Changing a nanobody against a bacterial glyoxalase-family protein

The target is a bacterial glyoxalase/bleomycin resistance protein/dioxygenase: MELGQFSVGLKVKDIIKSKEFYETLGFIIDPKCGSIADKWLVLEKGTTVIGLFEGMFEANILTFNPPDVRAIEKHLKDNGIAFDTPTQGDSGPTHCVLKDPDDNSIMFDQF

The starting nanobody, numbered sequentially along its chain, is: EVQLVESGGGVVQPGGSLRLSCVASRIISRLFYGAWYRQTPGNQRDWLATINPRDNTIYADSVKGRFTVSRDNAKNTVYLQMNSLRPEDTALYYCRDDLLEYWGQGTLVTVSS

Here is the predicted structure of the unmutated complex.
């Protein structure tokens, strides 16, 4: 079962200030995802991916980009795991959202 | 702190059209996974349509071809265009961001002759 590329989505108060902080650590903005005007950015350093989201989340979120989100959802449901937001539709891009036992938010987001 | 405000509901004849709006309040800049749901008395909320951050849209079979979700980032607004309305579309309509656990008060759509 492939979970796909991991990233953490960070809730930020000031995306410009956060952007500058992570750039100091050597992160580079992915210009194909988000923008300051849209209030979200994706930053990468090697295999590490961080998302910055101003005013979109109540808490940080763990994000995976799987090739087959519906297979992951079925597996987790078959093991008794509940979802806050199930996948939508029968095929194509979709997402699902759940919490771990400590209420950390997890999103599986198939492109 | 995040507040979602649905508007545009009303009374319409069968076959008519309505456009619903969803505005995220003050602090939130946009609905990231903008989604529409509806609820009739005594039933769970049913998912209708979603627009994701890449502007891909997906629809429940019951509304596909009649409803269109869209977004205007400059206005921080997600829309639901409802065409060819039927009496069974009568419901309280809610928007949400699928990453947030908030529900607004909703906007009532009544389709009646």
């Amino acid at each position: 079962m492939e979970l796909g590329q991991f990233s953490v989505g960070l809730k930020v108060k000031d995306i410009i200030k956060s952007k500058e902080f992570y750039e100091t650590l050597g992160f580079i903005i992915d210009p194909k995802c988000g923008s300051i005007a849209d209030k979200w950015l994706v930053l990468e350093k090697g295999t590490t991916v961080i998302g910055l989201f101003e005013g979109m989340f109540e808490a940080n979120i763990l994000t995976f980009n799987p090739p087959d989100v519906r297979a992951i959802e079925k597996h987790l449901k078959d093991n008794g795991i509940a979802f806050d937001t199930p996948t939508q539709g029968d095929s194509g891009p979709t997402h699902c959202v759940l919490k771990d036992p400590d209420d950390n938010s997890i999103m599986f987001d198939q492109f | 702190e995040v507040q979602l405000v649905e508007s545009g509901g009303g009374v319409v004849q069968p076959g008519g059209s309505l456009r619903l709006s969803c505005v995220a309040s003050r602090i939130i800049s946009r609905l990231f996974y903008g989604a529409w749901y509806r609820q009739t008395p005594g039933n769970q909320r049913d998912w209708l349509a979603t627009i994701n951050p890449r502007d891909n849209t997906i629809y429940a079979d019951s509304v596909k071809g009649r409803f269109t979700v869209s977004r205007d980032n400059a206005k921080n607004t997600v829309y639901l265009q409802m065409n060819s309305l039927r009496p069974e579309d009568t419901a309280l309509y809610y928007c949400r961001d699928d990453l947030l656990e908030y529900w607004g008060q909703g906007t009532l759509v009544t389709v009646s002759s």

Every structure and binding outcome here is a computed prediction, not a measurement.

1. The binder's L100, in the CDR3 loop, rests against target F57. What does L to F at position 100 do? It is predicted to strengthen binding, and this design replaces the starting one as the reference. F100 keeps F57 and adds target E58 and A59, although binder R30 loses its salt bridge to target D38. The broader ring probably covers this loop better.

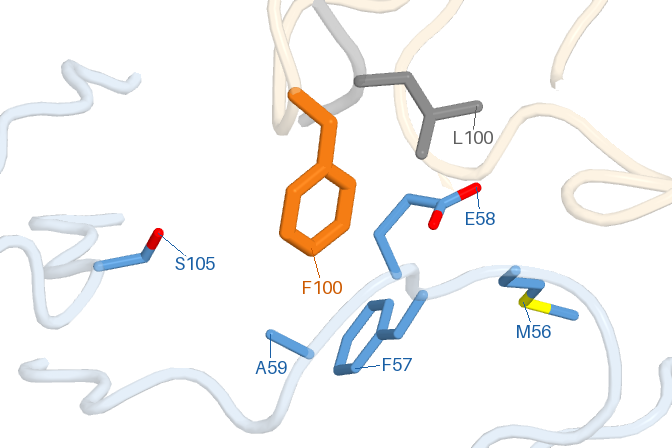
L to F at position 100 near target F57, E58 and A59, with the old side chain gray, the new one orange and target residues blue. The close-ups each come from a single predicted structure, whose polar contacts are dashed; the text follows the consensus of the predictions, so the two can differ.

2. In CDR2, I58 only grazes target Q88, G89, S91 and P93. How does I to W at position 58 fare? The result is a large predicted loss, with no reliable bound structure. The site may have little room for a bulky ring.

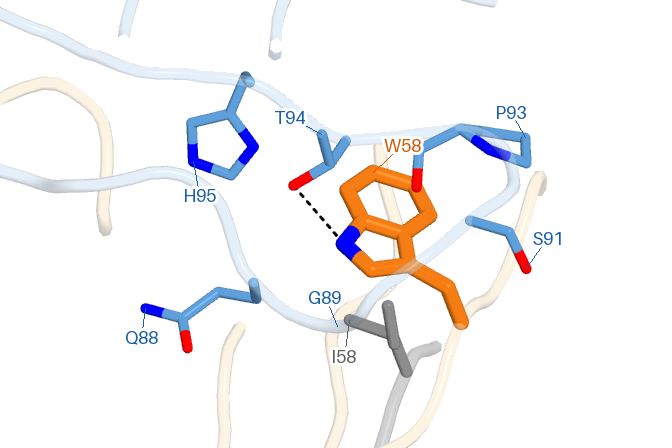
I to W at position 58, with target Q88, G89, S91 and P93.

3. I27, in CDR1, lightly brushes target G55 and E58. Does I to V at position 27 matter? It is expected to hurt. V27 brushes target G55 and M56, while binder F100 loses target E58 and A59. Removing one carbon may disturb packing nearby.

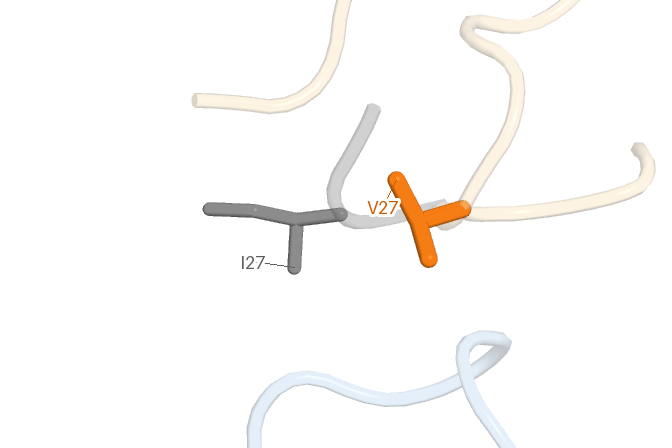
I to V at position 27, with the old binder overlaid on the new pose and no target residue near enough to draw.

4. T50, in CDR2, hydrogen-bonds to target Q88. What follows from T to P at position 50? The change is predicted to destabilize the complex severely, leaving its arrangement uncertain. Proline has no hydroxyl for that bond and may also distort the binder's backbone.

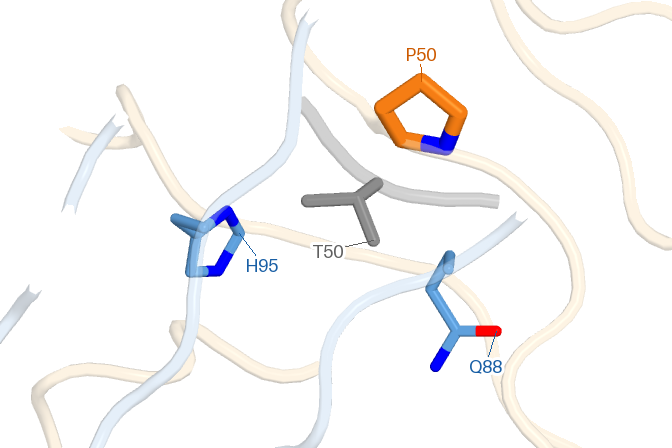
T to P at position 50, with target Q88 and H95.

5. D98, in CDR3, packs against target T85, hydrogen-bonds to it through the backbone, and also bonds to target Q88 and H95. What about D to W at position 98? It is expected to hurt badly, and no dependable pose emerges. Tryptophan probably crowds this polar site and cannot replace aspartate's hydrogen-bond acceptors.

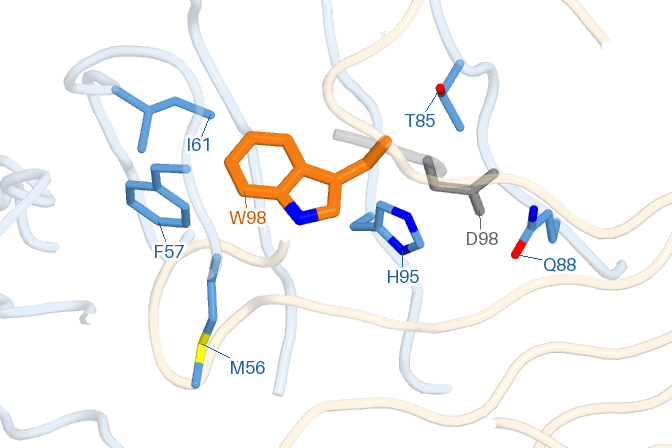
D to W at position 98, overlaid on the earlier pose, with target T85, Q88 and H95.

6. R30, in CDR1, lies against target M56 and hydrogen-bonds to the backbones of target D38 and G55. How does R to T at position 30 compare? It is predicted to weaken binding. T30 keeps M56 but neither hydrogen bond, and a new salt bridge from binder R54 to target D109 does not compensate. Arginine's reach may matter here.

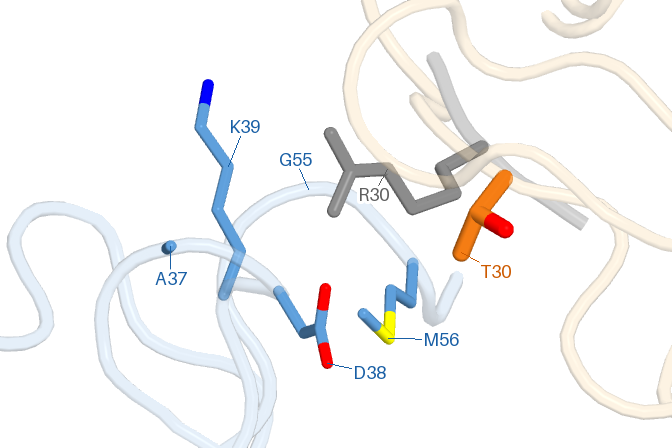
R to T at position 30, with target D38, G55 and M56.

7. I58 skims the target's Q88 loop, while L99, in CDR3, packs against target F57 and M107. What happens with I to P at position 58 plus L to Q at position 99? Together they give a large predicted loss and no trustworthy pose. Proline may strain the backbone, and glutamine puts a polar group against a greasy surface, but their effects cannot be separated.

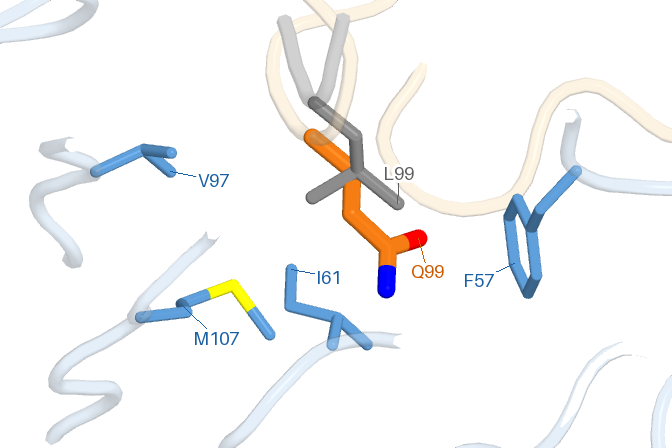
L to Q at position 99, with target F57, I61, V97 and M107.

8. Given I58's light contact with that loop, what does I to Y at position 58 bring? It is predicted to destabilize the complex. Y58 packs against target P93 and T94, but binder R30 and F32 both lose target M56. Accommodating a ring here may cost contacts elsewhere.

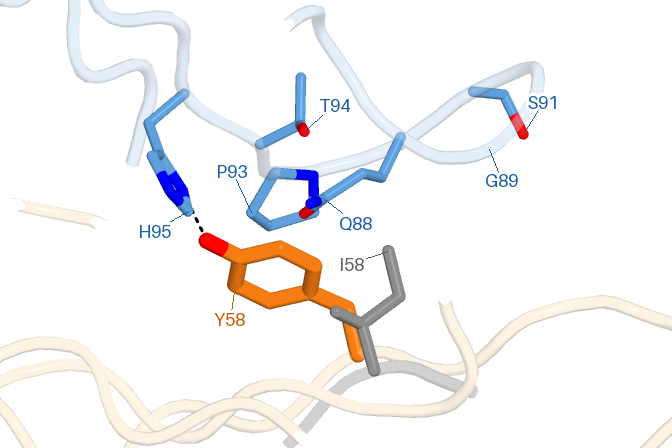
I to Y at position 58, with target Q88, P93 and T94.

9. L99 sits against target F57 and M107. How is L to Y at position 99 received? Predicted binding weakens sharply, and the binder cannot be placed reliably. Tyrosine may be too large, or its hydroxyl too polar, for this hydrophobic spot.

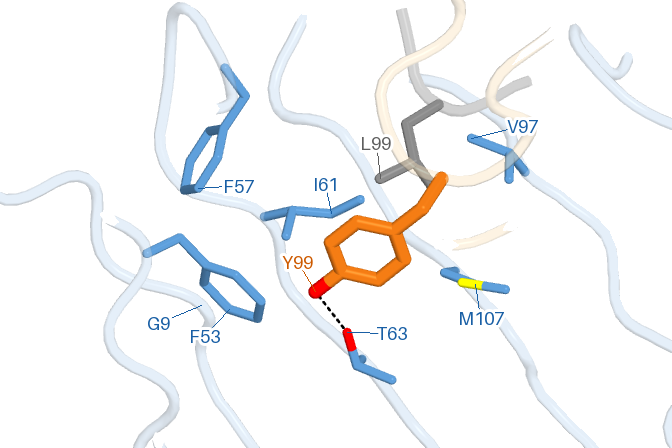
L to Y at position 99, with target F57, I61 and M107.

10. Y33, in CDR1, packs against target H95 and M107 and hydrogen-bonds to target D109. What comes of Y to S at position 33? A large predicted loss follows, without a credible bound structure. Serine keeps a hydroxyl but probably lacks the surface and reach to replace the ring.

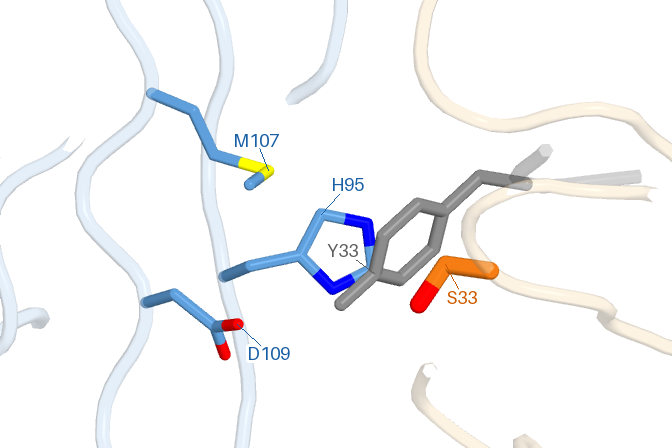
Y to S at position 33, with target H95, M107 and D109.

11. E101, in CDR3, forms a salt bridge with target K99 but also presses against the like-charged target D84. Where does E to N at position 101 lead? It gives a predicted gain and becomes the reference, with F100 retained. N101 makes no lasting target contact, so relief from repulsion seems to outweigh the lost salt bridge.

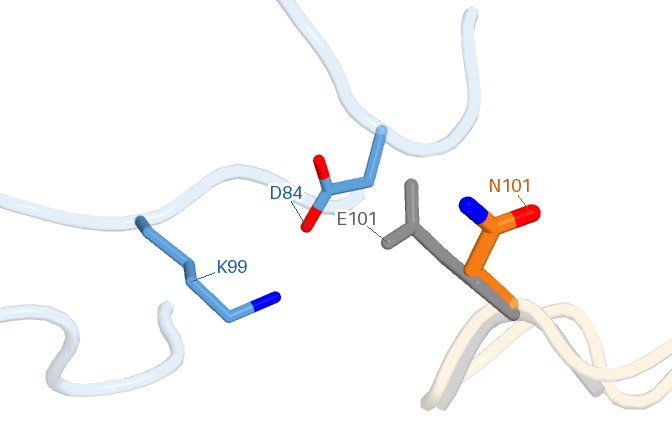
E to N at position 101, with target D84 and K99.

12. In this reference, Y33 rests on target H95 and bonds to target D109. What is the effect of Y to E at position 33? It is predicted to destabilize the complex greatly, and the pose is unresolved. Glutamate removes the ring and would probably repel D109.

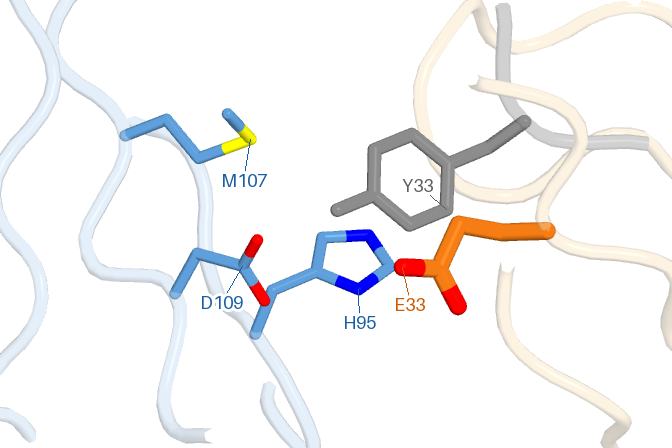
Y to E at position 33, with target H95, M107 and D109.

13. Y33 meets target H95 and D109, while F100 covers target F57, E58, A59 and I61. What if Y to G at position 33 accompanies F to L at position 100? The pair is expected to hurt severely and yields no reliable pose. Both changes remove aromatic packing surface, but this design cannot apportion the loss.

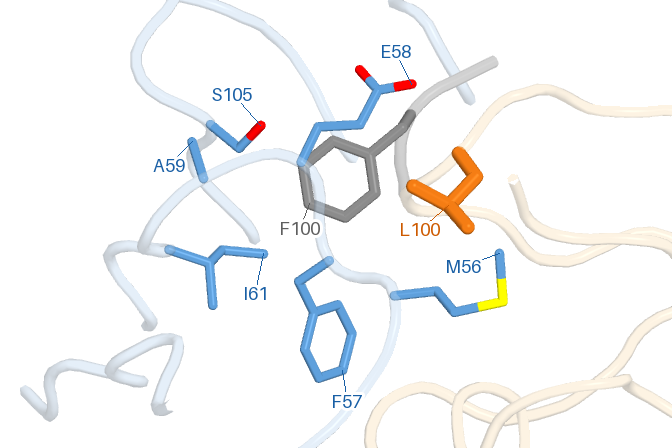
F to L at position 100, with target F57, E58, A59 and I61.

14. With Y33 against target H95 and D109, how does Y to Q at position 33 turn out? It is another large predicted loss, with no convincing placement. Glutamine is neutral and can hydrogen-bond, which suggests that the missing ring matters even without charge repulsion.

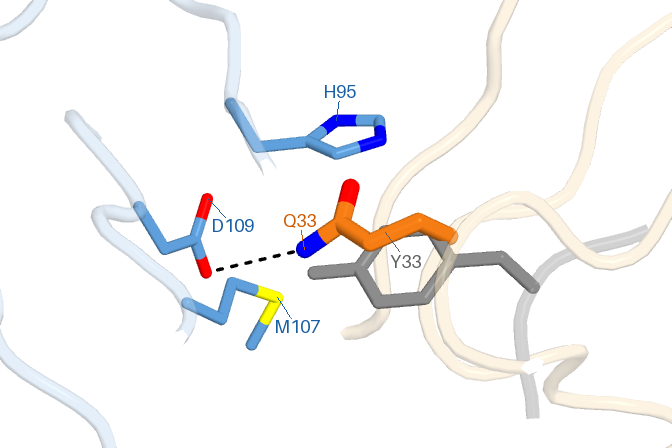
Y to Q at position 33, with target H95, M107 and D109.

15. F100 spans target F57, E58, A59 and I61. What does F to L at position 100 do alone? It is predicted to weaken binding greatly. L100 merely brushes target M56 and E58, and binder I28 loses target F57. This supports the ring's role as an anchor, and this change alone could account for the loss in design 13.

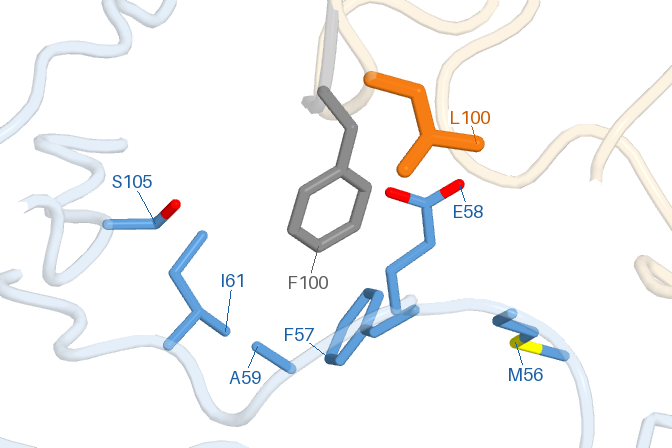
F to L at position 100, with target M56, F57, E58, A59 and I61.

16. I28, in CDR1, packs against target G55, M56 and F57. What results from I to D at position 28? Predicted binding is essentially unchanged, and the reference stays. The pose shifts: D28 packs against and hydrogen-bonds to target W40, close to the like-charged target D38. Binder L31 picks up target W40, F53 and M56, perhaps offsetting lost hydrogen bonds from binder S29 and R30.

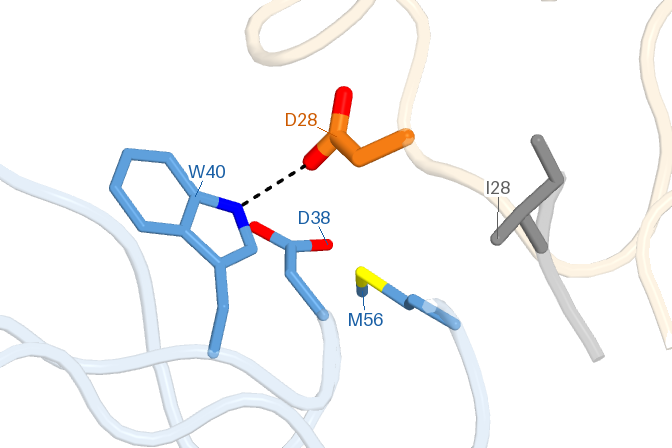
I to D at position 28, with the old binder overlaid on the new pose beside target D38, W40 and M56.

17. Y33 contacts target H95 and D109, and I58 grazes the target's Q88 loop. How do Y to K at position 33 and I to Q at position 58 fare together? They bring a large predicted loss and no dependable structure. Lysine could in principle pair with D109, but it lacks a ring. That fits the earlier results, though glutamine may also contribute.

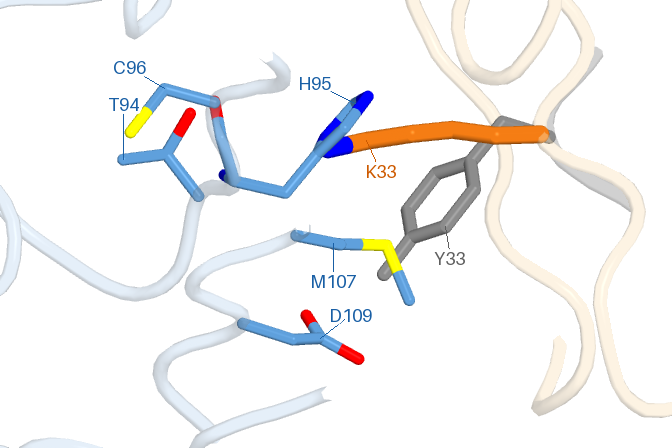
Y to K at position 33, overlaid on the earlier pose, with target H95, M107 and D109.

18. Y33 touches target H95 and D109, while L99 packs against target F57, I61 and M107. What about Y to W at position 33 with L to V at position 99? The pair is predicted to stabilize the complex and becomes the reference. W33 gives up the D109 bond but packs against target F53, H95 and M107. V99 keeps only target I61, and binder framework residues V2, L4 and A24 now meet target F57. The larger ring may fill space that valine frees near M107, but neither change can be credited alone.

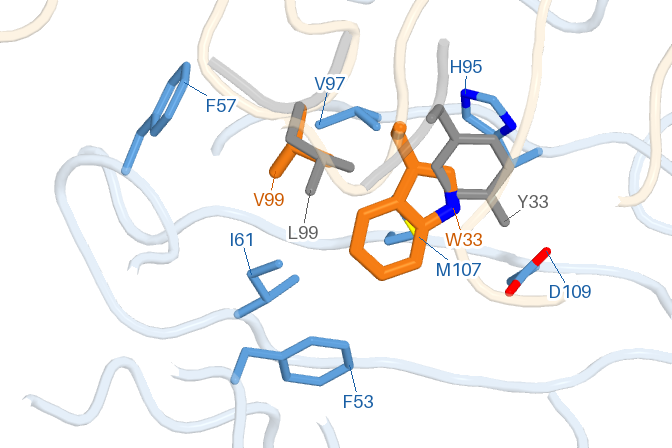
Y to W at position 33 and L to V at position 99, with target F53, F57, I61, H95 and M107.

Design 18 is the best overall, a large predicted gain over the start with a confidently modelled interface. It carries W33, V99, F100 and N101: EVQLVESGGGVVQPGGSLRLSCVASRIISRLFWGAWYRQTPGNQRDWLATINPRDNTIYADSVKGRFTVSRDNAKNTVYLQMNSLRPEDTALYYCRDDVFNYWGQGTLVTVSS

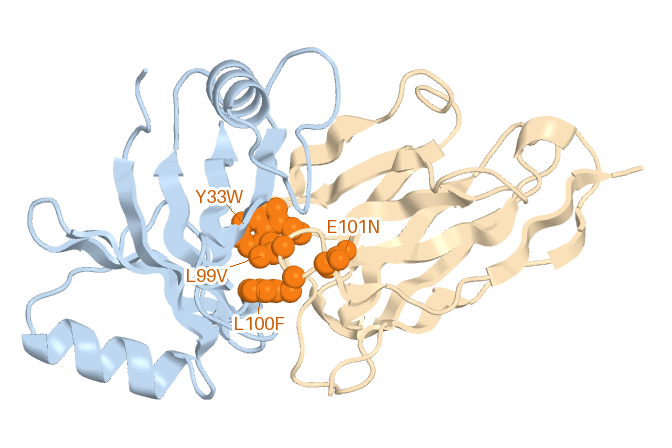
The final complex, with the target pale blue, the binder pale orange and side chains that differ from the start as orange spheres.

For this target, the predictions favor two aromatic anchors on the binder: phenylalanine at position 100, over target M56 to A59 and I61, and tyrosine or tryptophan at position 33, against target H95 and M107. Between them, binder position 99 suits a modest aliphatic side chain, either leucine or, alongside W33, valine. In the final model, binder F32 also covers target W40, F53 and M56, while CDR1, CDR3 and framework residues surround target F57.

At the polar edge, the predictions favor keeping binder T50 and D98 to hydrogen-bond with target Q88, and neutral asparagine at binder position 101 near target D84. They also favor retaining binder I27, R30 and I58. They argue against small or polar replacements for the ring at binder position 33, leucine at 100, proline at 50, and bulky rings at 58, 98 or 99.